# Mutating a minibinder against a bacterial carrier domain-containing protein

The target was a carrier domain-containing protein from bacteria.

Target sequence: MKPDLSEYVASRVAILDRVRRILRDTMKLKIEAEAIDPDAPLFGTGLGMDSVDAVELLMQLDSVFGLYLAGSPQDFVKIRTVNTIVDAVMELGDEP

Starting binder sequence: PRRRRVLLVYRRGASPEVYERHLRRLRRIAERNPNLEIIAEPVSEEELEALREAFGEPLFESPDERLYLGPSPEGGVRVEVEEFPPQ

All structures and binding outcomes described here were computed by structure prediction, not measured.

Mutant 1. I29R changed Ile29, in the binder's first helix, which packed against target Glu56. The predicted grip on the target loosened, and the starting design remained the reference. No reliable pose emerged. Although arginine could in principle pair with glutamate, this position may need a compact, nonpolar side chain.

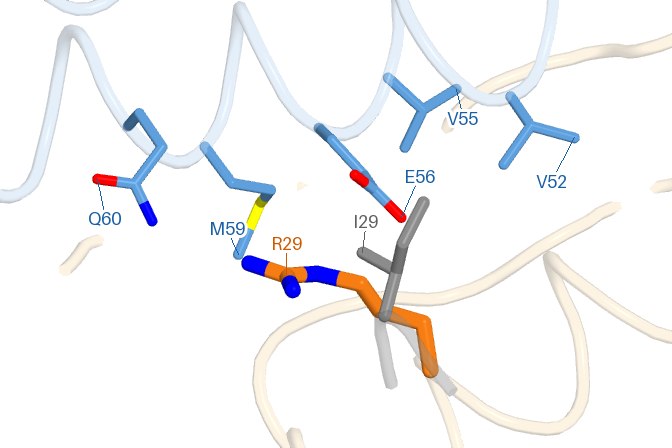
I29R near target Val52, Val55, Glu56 and Met59, with the old side chain gray, the new one orange and target residues blue. Dashes in these pictures mark polar contacts in a single prediction; the description keeps to bonds found in a majority of the models.

Mutant 2. F60Y added a hydroxyl to Phe60, a residue of the binder's third strand that lay against target Ser51. Predicted affinity rose above the reference, and this mutant took its place. Tyr60 touched target Phe43 and Asp50 as well as Ser51. A ring with a polar tip probably suited this mix of aromatic and polar neighbors.

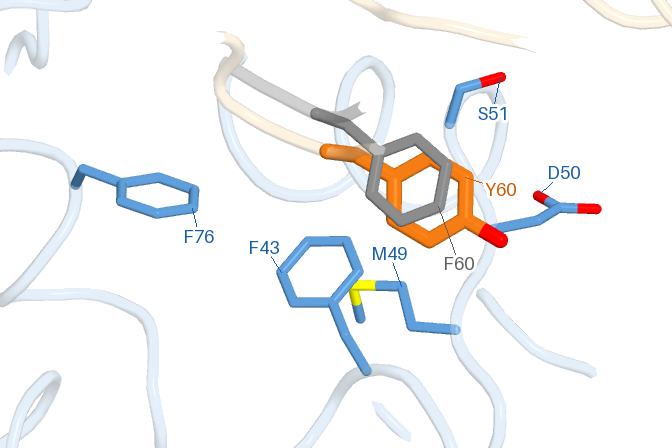
F60Y with target Phe43, Asp50 and Ser51.

Mutant 3. V77L lengthened Val77, in the binder's fifth strand, which had no lasting contact with the target. The mutant was predicted to stick better and became the reference, carrying F60Y and V77L. Leu77 reached target Val55 and Leu58, so the extra carbon likely let it cover a hydrophobic patch. The pose shifted: binder Leu67 gained contact with target Asp50 and a backbone hydrogen bond to Ser51, while binder Tyr60 left Ser51 and binder Leu69 left Leu58.

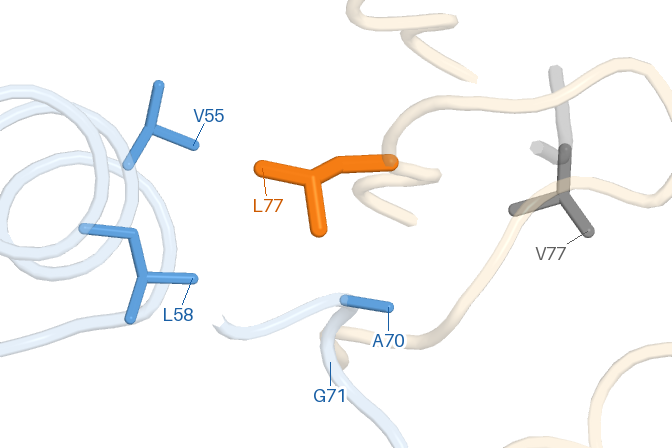
V77L beside target Val55 and Leu58, with the old binder laid onto the new pose.

Mutant 4. R4Y replaced Arg4, in the binder's first strand, which rested on target Met59 and Tyr68 and hydrogen-bonded to the backbone of target Leu69. The computed effect was a reduction in binding. Tyr4 kept both packing partners but hydrogen-bonded to target Asp62 instead. The new bond apparently did not make up for losing the backbone bond and the positive charge near an acidic surface.

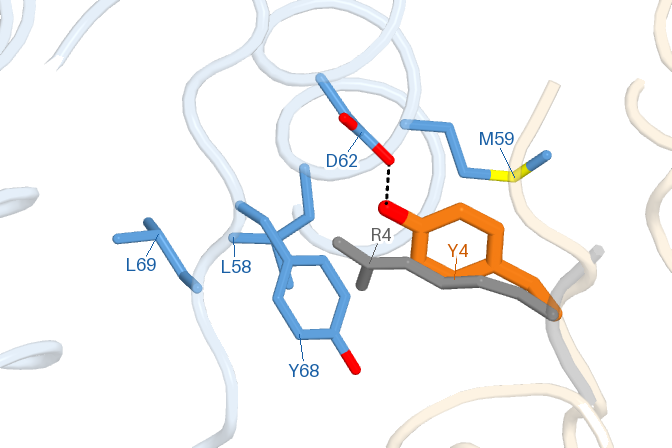
R4Y among target Met59, Asp62, Tyr68 and Leu69.

Mutant 5. R2W and N33E changed two binder loop residues. Arg2 formed a salt bridge with target Asp62 and lay on target Tyr68, while Asn33 touched target Met59. Versus the reference, the pair was predicted to bind far worse. Both packing contacts survived, but the salt bridge from position 2 vanished. In a shifted pose, binder Arg4 paired with Asp62 and lost its bond to target Leu69. Added negative charge may have hurt, though neither mutation was tested alone.

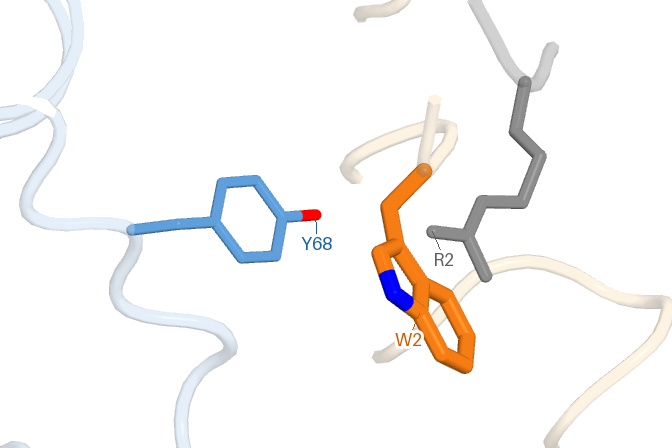
R2W beside target Tyr68, with the old binder laid onto the new pose.

Mutant 6. I29F put a ring in place of binder Ile29, which now packed on target Val52 and Glu56. Carrying it, the binder was severely impaired in predicted binding, and the model could not place it with confidence. Taken with I29R, this suggested that the site had little room for a larger side chain, whether charged or hydrophobic.

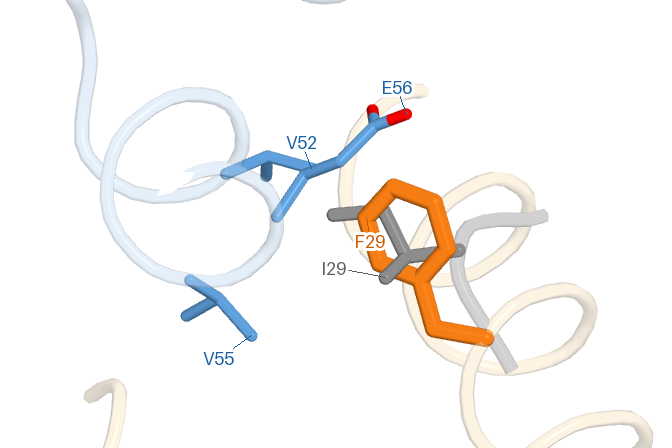
I29F near target Val52, Val55 and Glu56.

Mutant 7. V6Q and N33K replaced binder Val6, a first-strand residue against target Val55, and binder Asn33, against target Met59. The modelled grip loosened greatly, and no dependable pose was found. Glutamine brought a polar group to a hydrophobic contact and lysine put a charge beside methionine, so either could have been responsible.

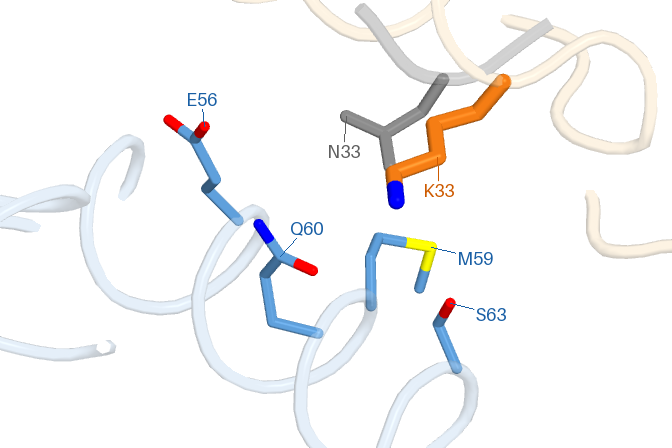
N33K near target Glu56, Met59 and Gln60.

Mutant 8. R32K changed binder Arg32, a first-helix residue salt-bridged to target Glu56. It came with L67Y in the fourth strand, where Leu67 touched target Asp50 and made a backbone hydrogen bond to Ser51. Predicted affinity sank below the reference. Lys32 kept the salt bridge, and Tyr67 packed on Asp50 and Ser51 without the hydrogen bond. Binder Arg2 also lost its bridge to target Asp62. These losses may explain the decline, but the two mutations were not separated.

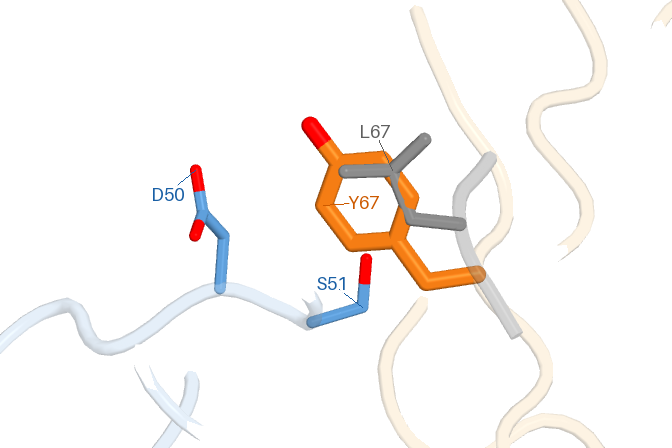
L67Y beside target Asp50 and Ser51.

Mutant 9. L67V and Y68T shrank binder Leu67 and Tyr68, fourth-strand neighbors that each made a backbone hydrogen bond to target Ser51. The mutant was expected to stick less well than the reference. Val67 kept its bond but packed on Ser51 instead of target Asp50, while Thr68 lost its bond and only grazed Ser51. Together, the smaller side chains may have seated the strand less well.

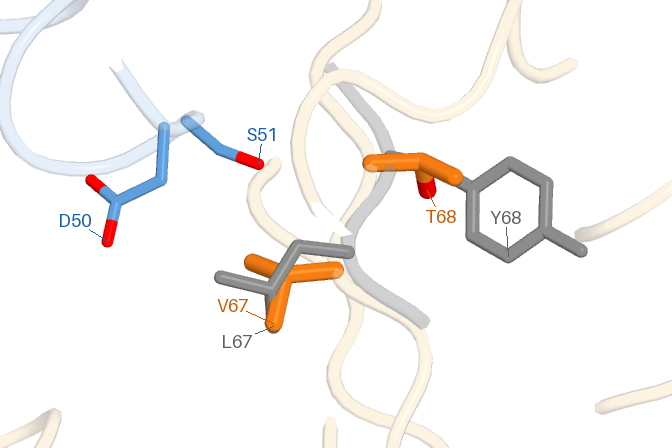
L67V and Y68T beside target Asp50 and Ser51.

Mutant 10. N35W enlarged binder Asn35, a loop residue that only brushed target Met59. The predicted effect was a large reduction in binding. Trp35 made no more contact than asparagine had. The pose shifted, pulling binder Leu67 off target Asp50 and Ser51, and binder Leu77 off target Leu58. The bulky ring may have disturbed the loop without gaining anything in return.

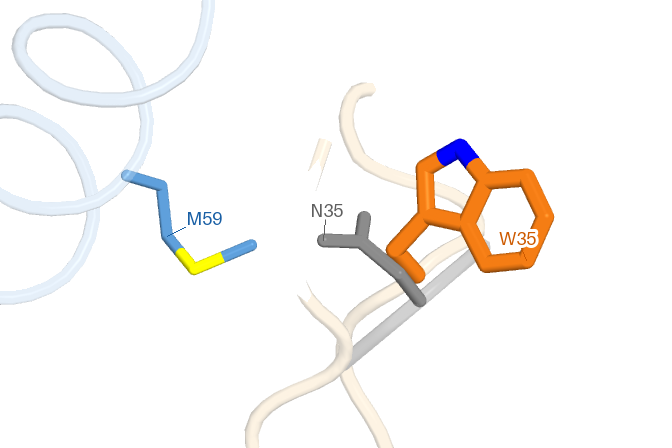
N35W near target Met59.

Mutant 11. S62N altered Ser62, in the binder's third strand, which had no persistent target contact. Versus the reference, it was predicted to bind much worse. Asn62 also stayed clear of the target, yet binder Leu67 lost its contact with target Asp50 and its bond to Ser51. Any cause was probably indirect, perhaps a change in how the strands sat together.

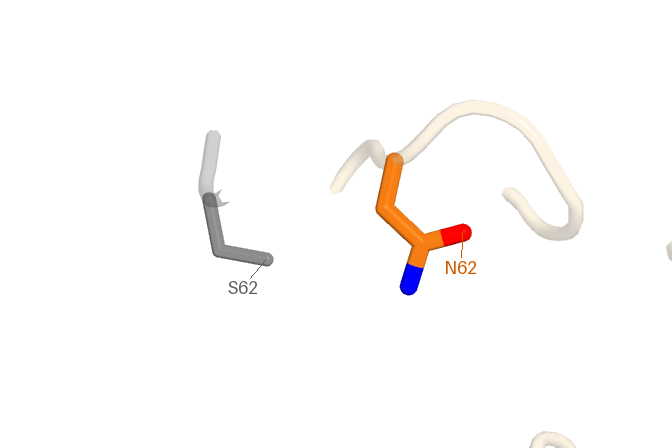
S62N, with the old binder laid onto the new pose and no target residue close enough to draw.

Mutant 12. R4E reversed the charge of binder Arg4, which touched target Met59 and Tyr68 and bonded to the backbone of target Leu69. With it, predicted binding was badly impaired. Glu4 kept only Tyr68, the pose moved, and binder Leu26 and Ile29 lost contact with target Val55 and Val52, respectively. Like tyrosine, glutamate gave up the backbone bond, and repulsion from target Asp62 may explain why it fared worse still.

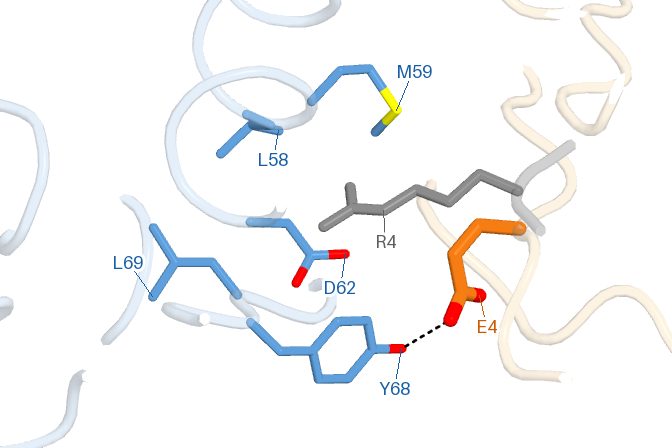
R4E among target Met59, Asp62, Tyr68 and Leu69.

Mutant 13. I38V trimmed Ile38, in the binder's second strand, which made no regular target contact. P71I replaced Pro71, in its fourth strand, which skimmed target Ala70, Gly71 and Ser72. The predicted grip tightened, and both mutations joined F60Y and V77L in the reference. Ile71 packed against all three target loop residues, Val38 stayed out of contact, and binder Val6 left target Val55. Fuller packing on the loop was a plausible cause, though neither mutation was tried alone.

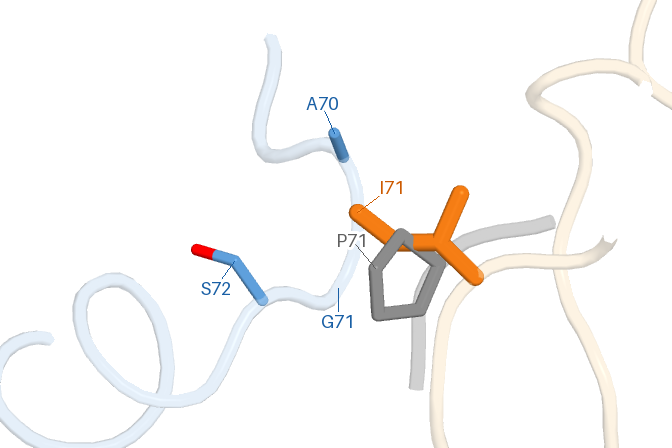
P71I beside target Ala70, Gly71 and Ser72.

Mutant 14. R4Y was paired with H22N. Binder Arg4 still held target Met59, Tyr68 and Leu69, while His22, in the binder's first helix, made only glancing contact with target Val52. Predicted affinity fell far below the reference. Tyr4 again traded the Leu69 bond for one to target Asp62, and this time also left Tyr68. Asn22 packed on Val52, but the pose shifted and binder Leu67 lost its bond to target Ser51. R4Y had already been unfavorable alone, so it probably contributed.

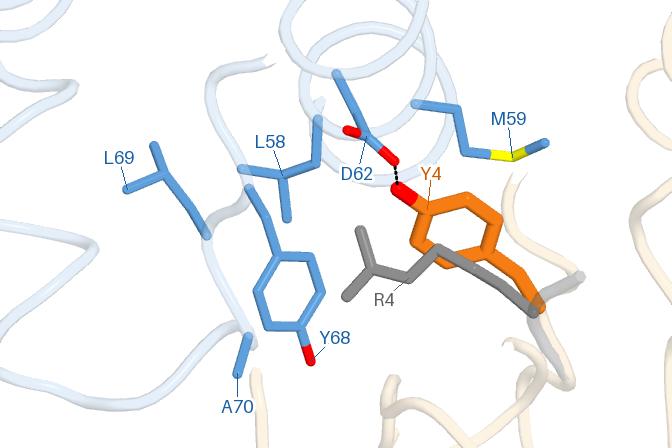
R4Y among target Met59, Asp62, Tyr68 and Leu69.

Mutant 15. H22N was combined with E74D. Binder His22 lay at the edge of target Val52, and Glu74, in a binder loop, had no stable target contact. The mutant was predicted to stick far less well. Neither position changed its contacts, although binder Tyr68 lost its backbone bond to target Ser51. The contacts at the mutated sites did not explain so large a drop.

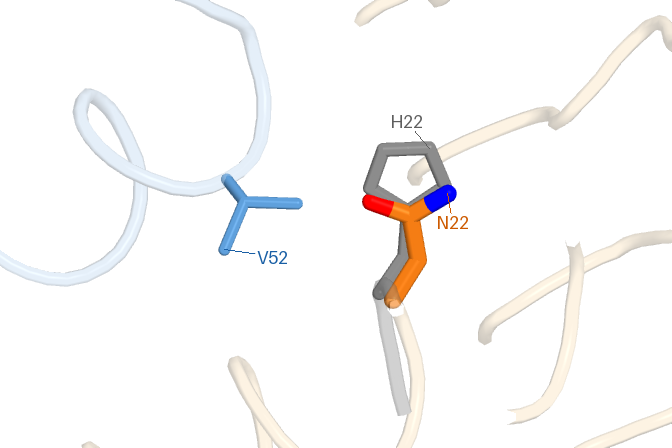
H22N near target Val52.

Mutant 16. S62N was tried on the updated reference, where binder Ser62 still lay away from the target. The computed effect was again a steep reduction in binding. Asn62 gained no contact, and in a shifted pose binder Tyr68, Ile71 and Leu77 lost interactions with target Ser51, Ser72 and Val55, respectively. Two such results suggested that the small serine helped maintain the shape of the binder's sheet.

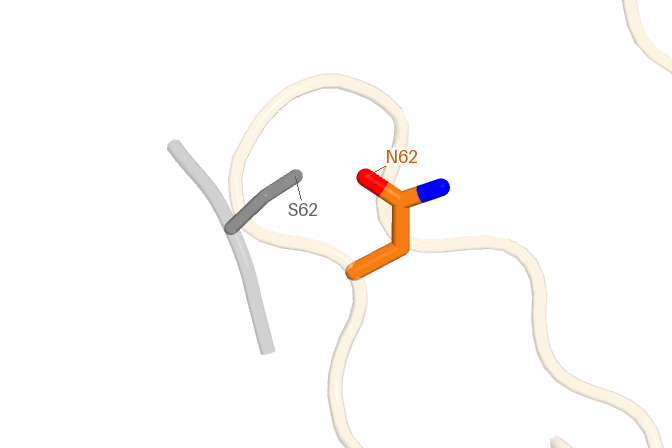
S62N, with the old binder laid onto the new pose and no target residue within drawing range.

Mutant 17. E65L replaced Glu65, in the binder's fourth strand, which had hydrogen-bonded to target Ser51 in the starting design but no longer made steady contact. Versus the reference, it was predicted to bind far worse. Leu65 found no partner on the target. The pose shifted, and both binder Leu67 and Tyr68 lost their backbone bonds to Ser51. Glutamate may have helped position this strand, though the contacts did not show how.

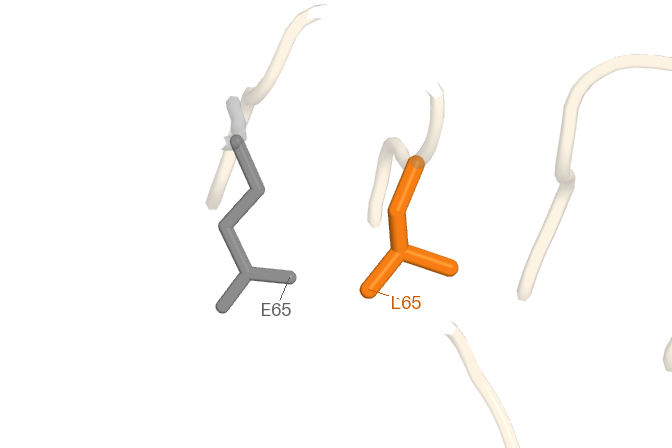
E65L, with the old binder laid onto the new pose and no target residue near enough to show.

Mutant 18. H22N alone replaced binder His22, which lightly touched target Val52. Carrying it, the binder was greatly impaired in predicted binding. Asn22 packed on Val52, but binder Asn33 lost a hydrogen bond to target Gln60, and binder Leu67 lost its Asp50 contact and Ser51 bond. Histidine may have had a structural role that asparagine could not fill. This mutation could by itself account for the poor results of mutants 14 and 15.

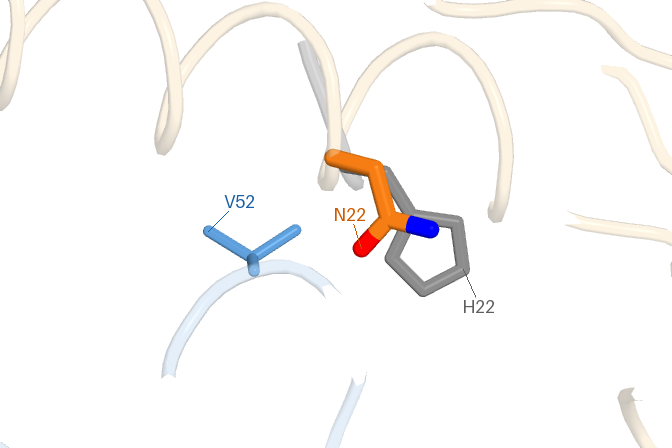
H22N beside target Val52.

The best design overall was mutant 13, carrying I38V, F60Y, P71I and V77L. It was predicted to bind far better than the starting design, and its interface was modelled with confidence.

Final binder sequence: PRRRRVLLVYRRGASPEVYERHLRRLRRIAERNPNLEVIAEPVSEEELEALREAFGEPLYESPDERLYLGISPEGGLRVEVEEFPPQ

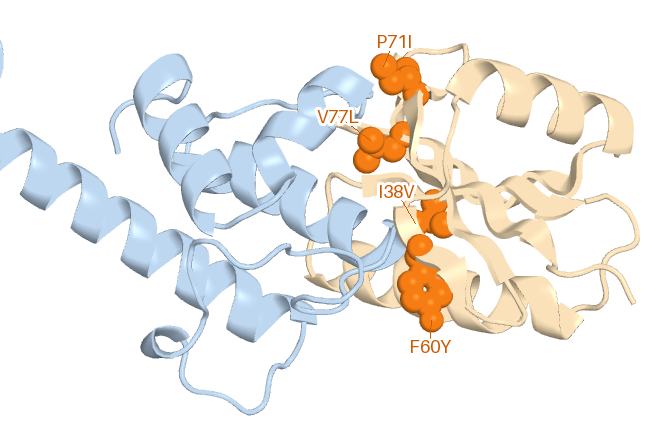
The final complex, with the target pale blue, the binder pale orange and the side chains that differ from the start as orange spheres.

The predictions favored nonpolar cover for the target's Val52, Val55, Leu58 and Met59, supplied by binder Leu26, Ile29, Leu36 and Leu77. Position 29 did best with isoleucine, whereas position 77 gained from lengthening valine to leucine. Binder Leu69 covered target Phe76, and Ile71 lay along the target loop from Ala70 to Ser72.

The target's acidic residues were met by arginines: binder Arg25 paired with Asp50 and Asp53, Arg32 with Glu56, and Arg2 with Asp62. Arginine was also preferred at position 4, where it bonded to the backbone of target Leu69. Around target Asp50 and Ser51, the predictions favored tyrosine at binder position 60 and backbone hydrogen bonds from binder Leu67 and Tyr68. At least one of those bonds disappeared in many of the weaker mutants.

The predictions argued against larger side chains at binder positions 29 and 35, and against tyrosine or negative charge at position 4. They also favored keeping binder His22, Ser62 and Glu65, whose replacement was costly even though they made little or no contact with the target.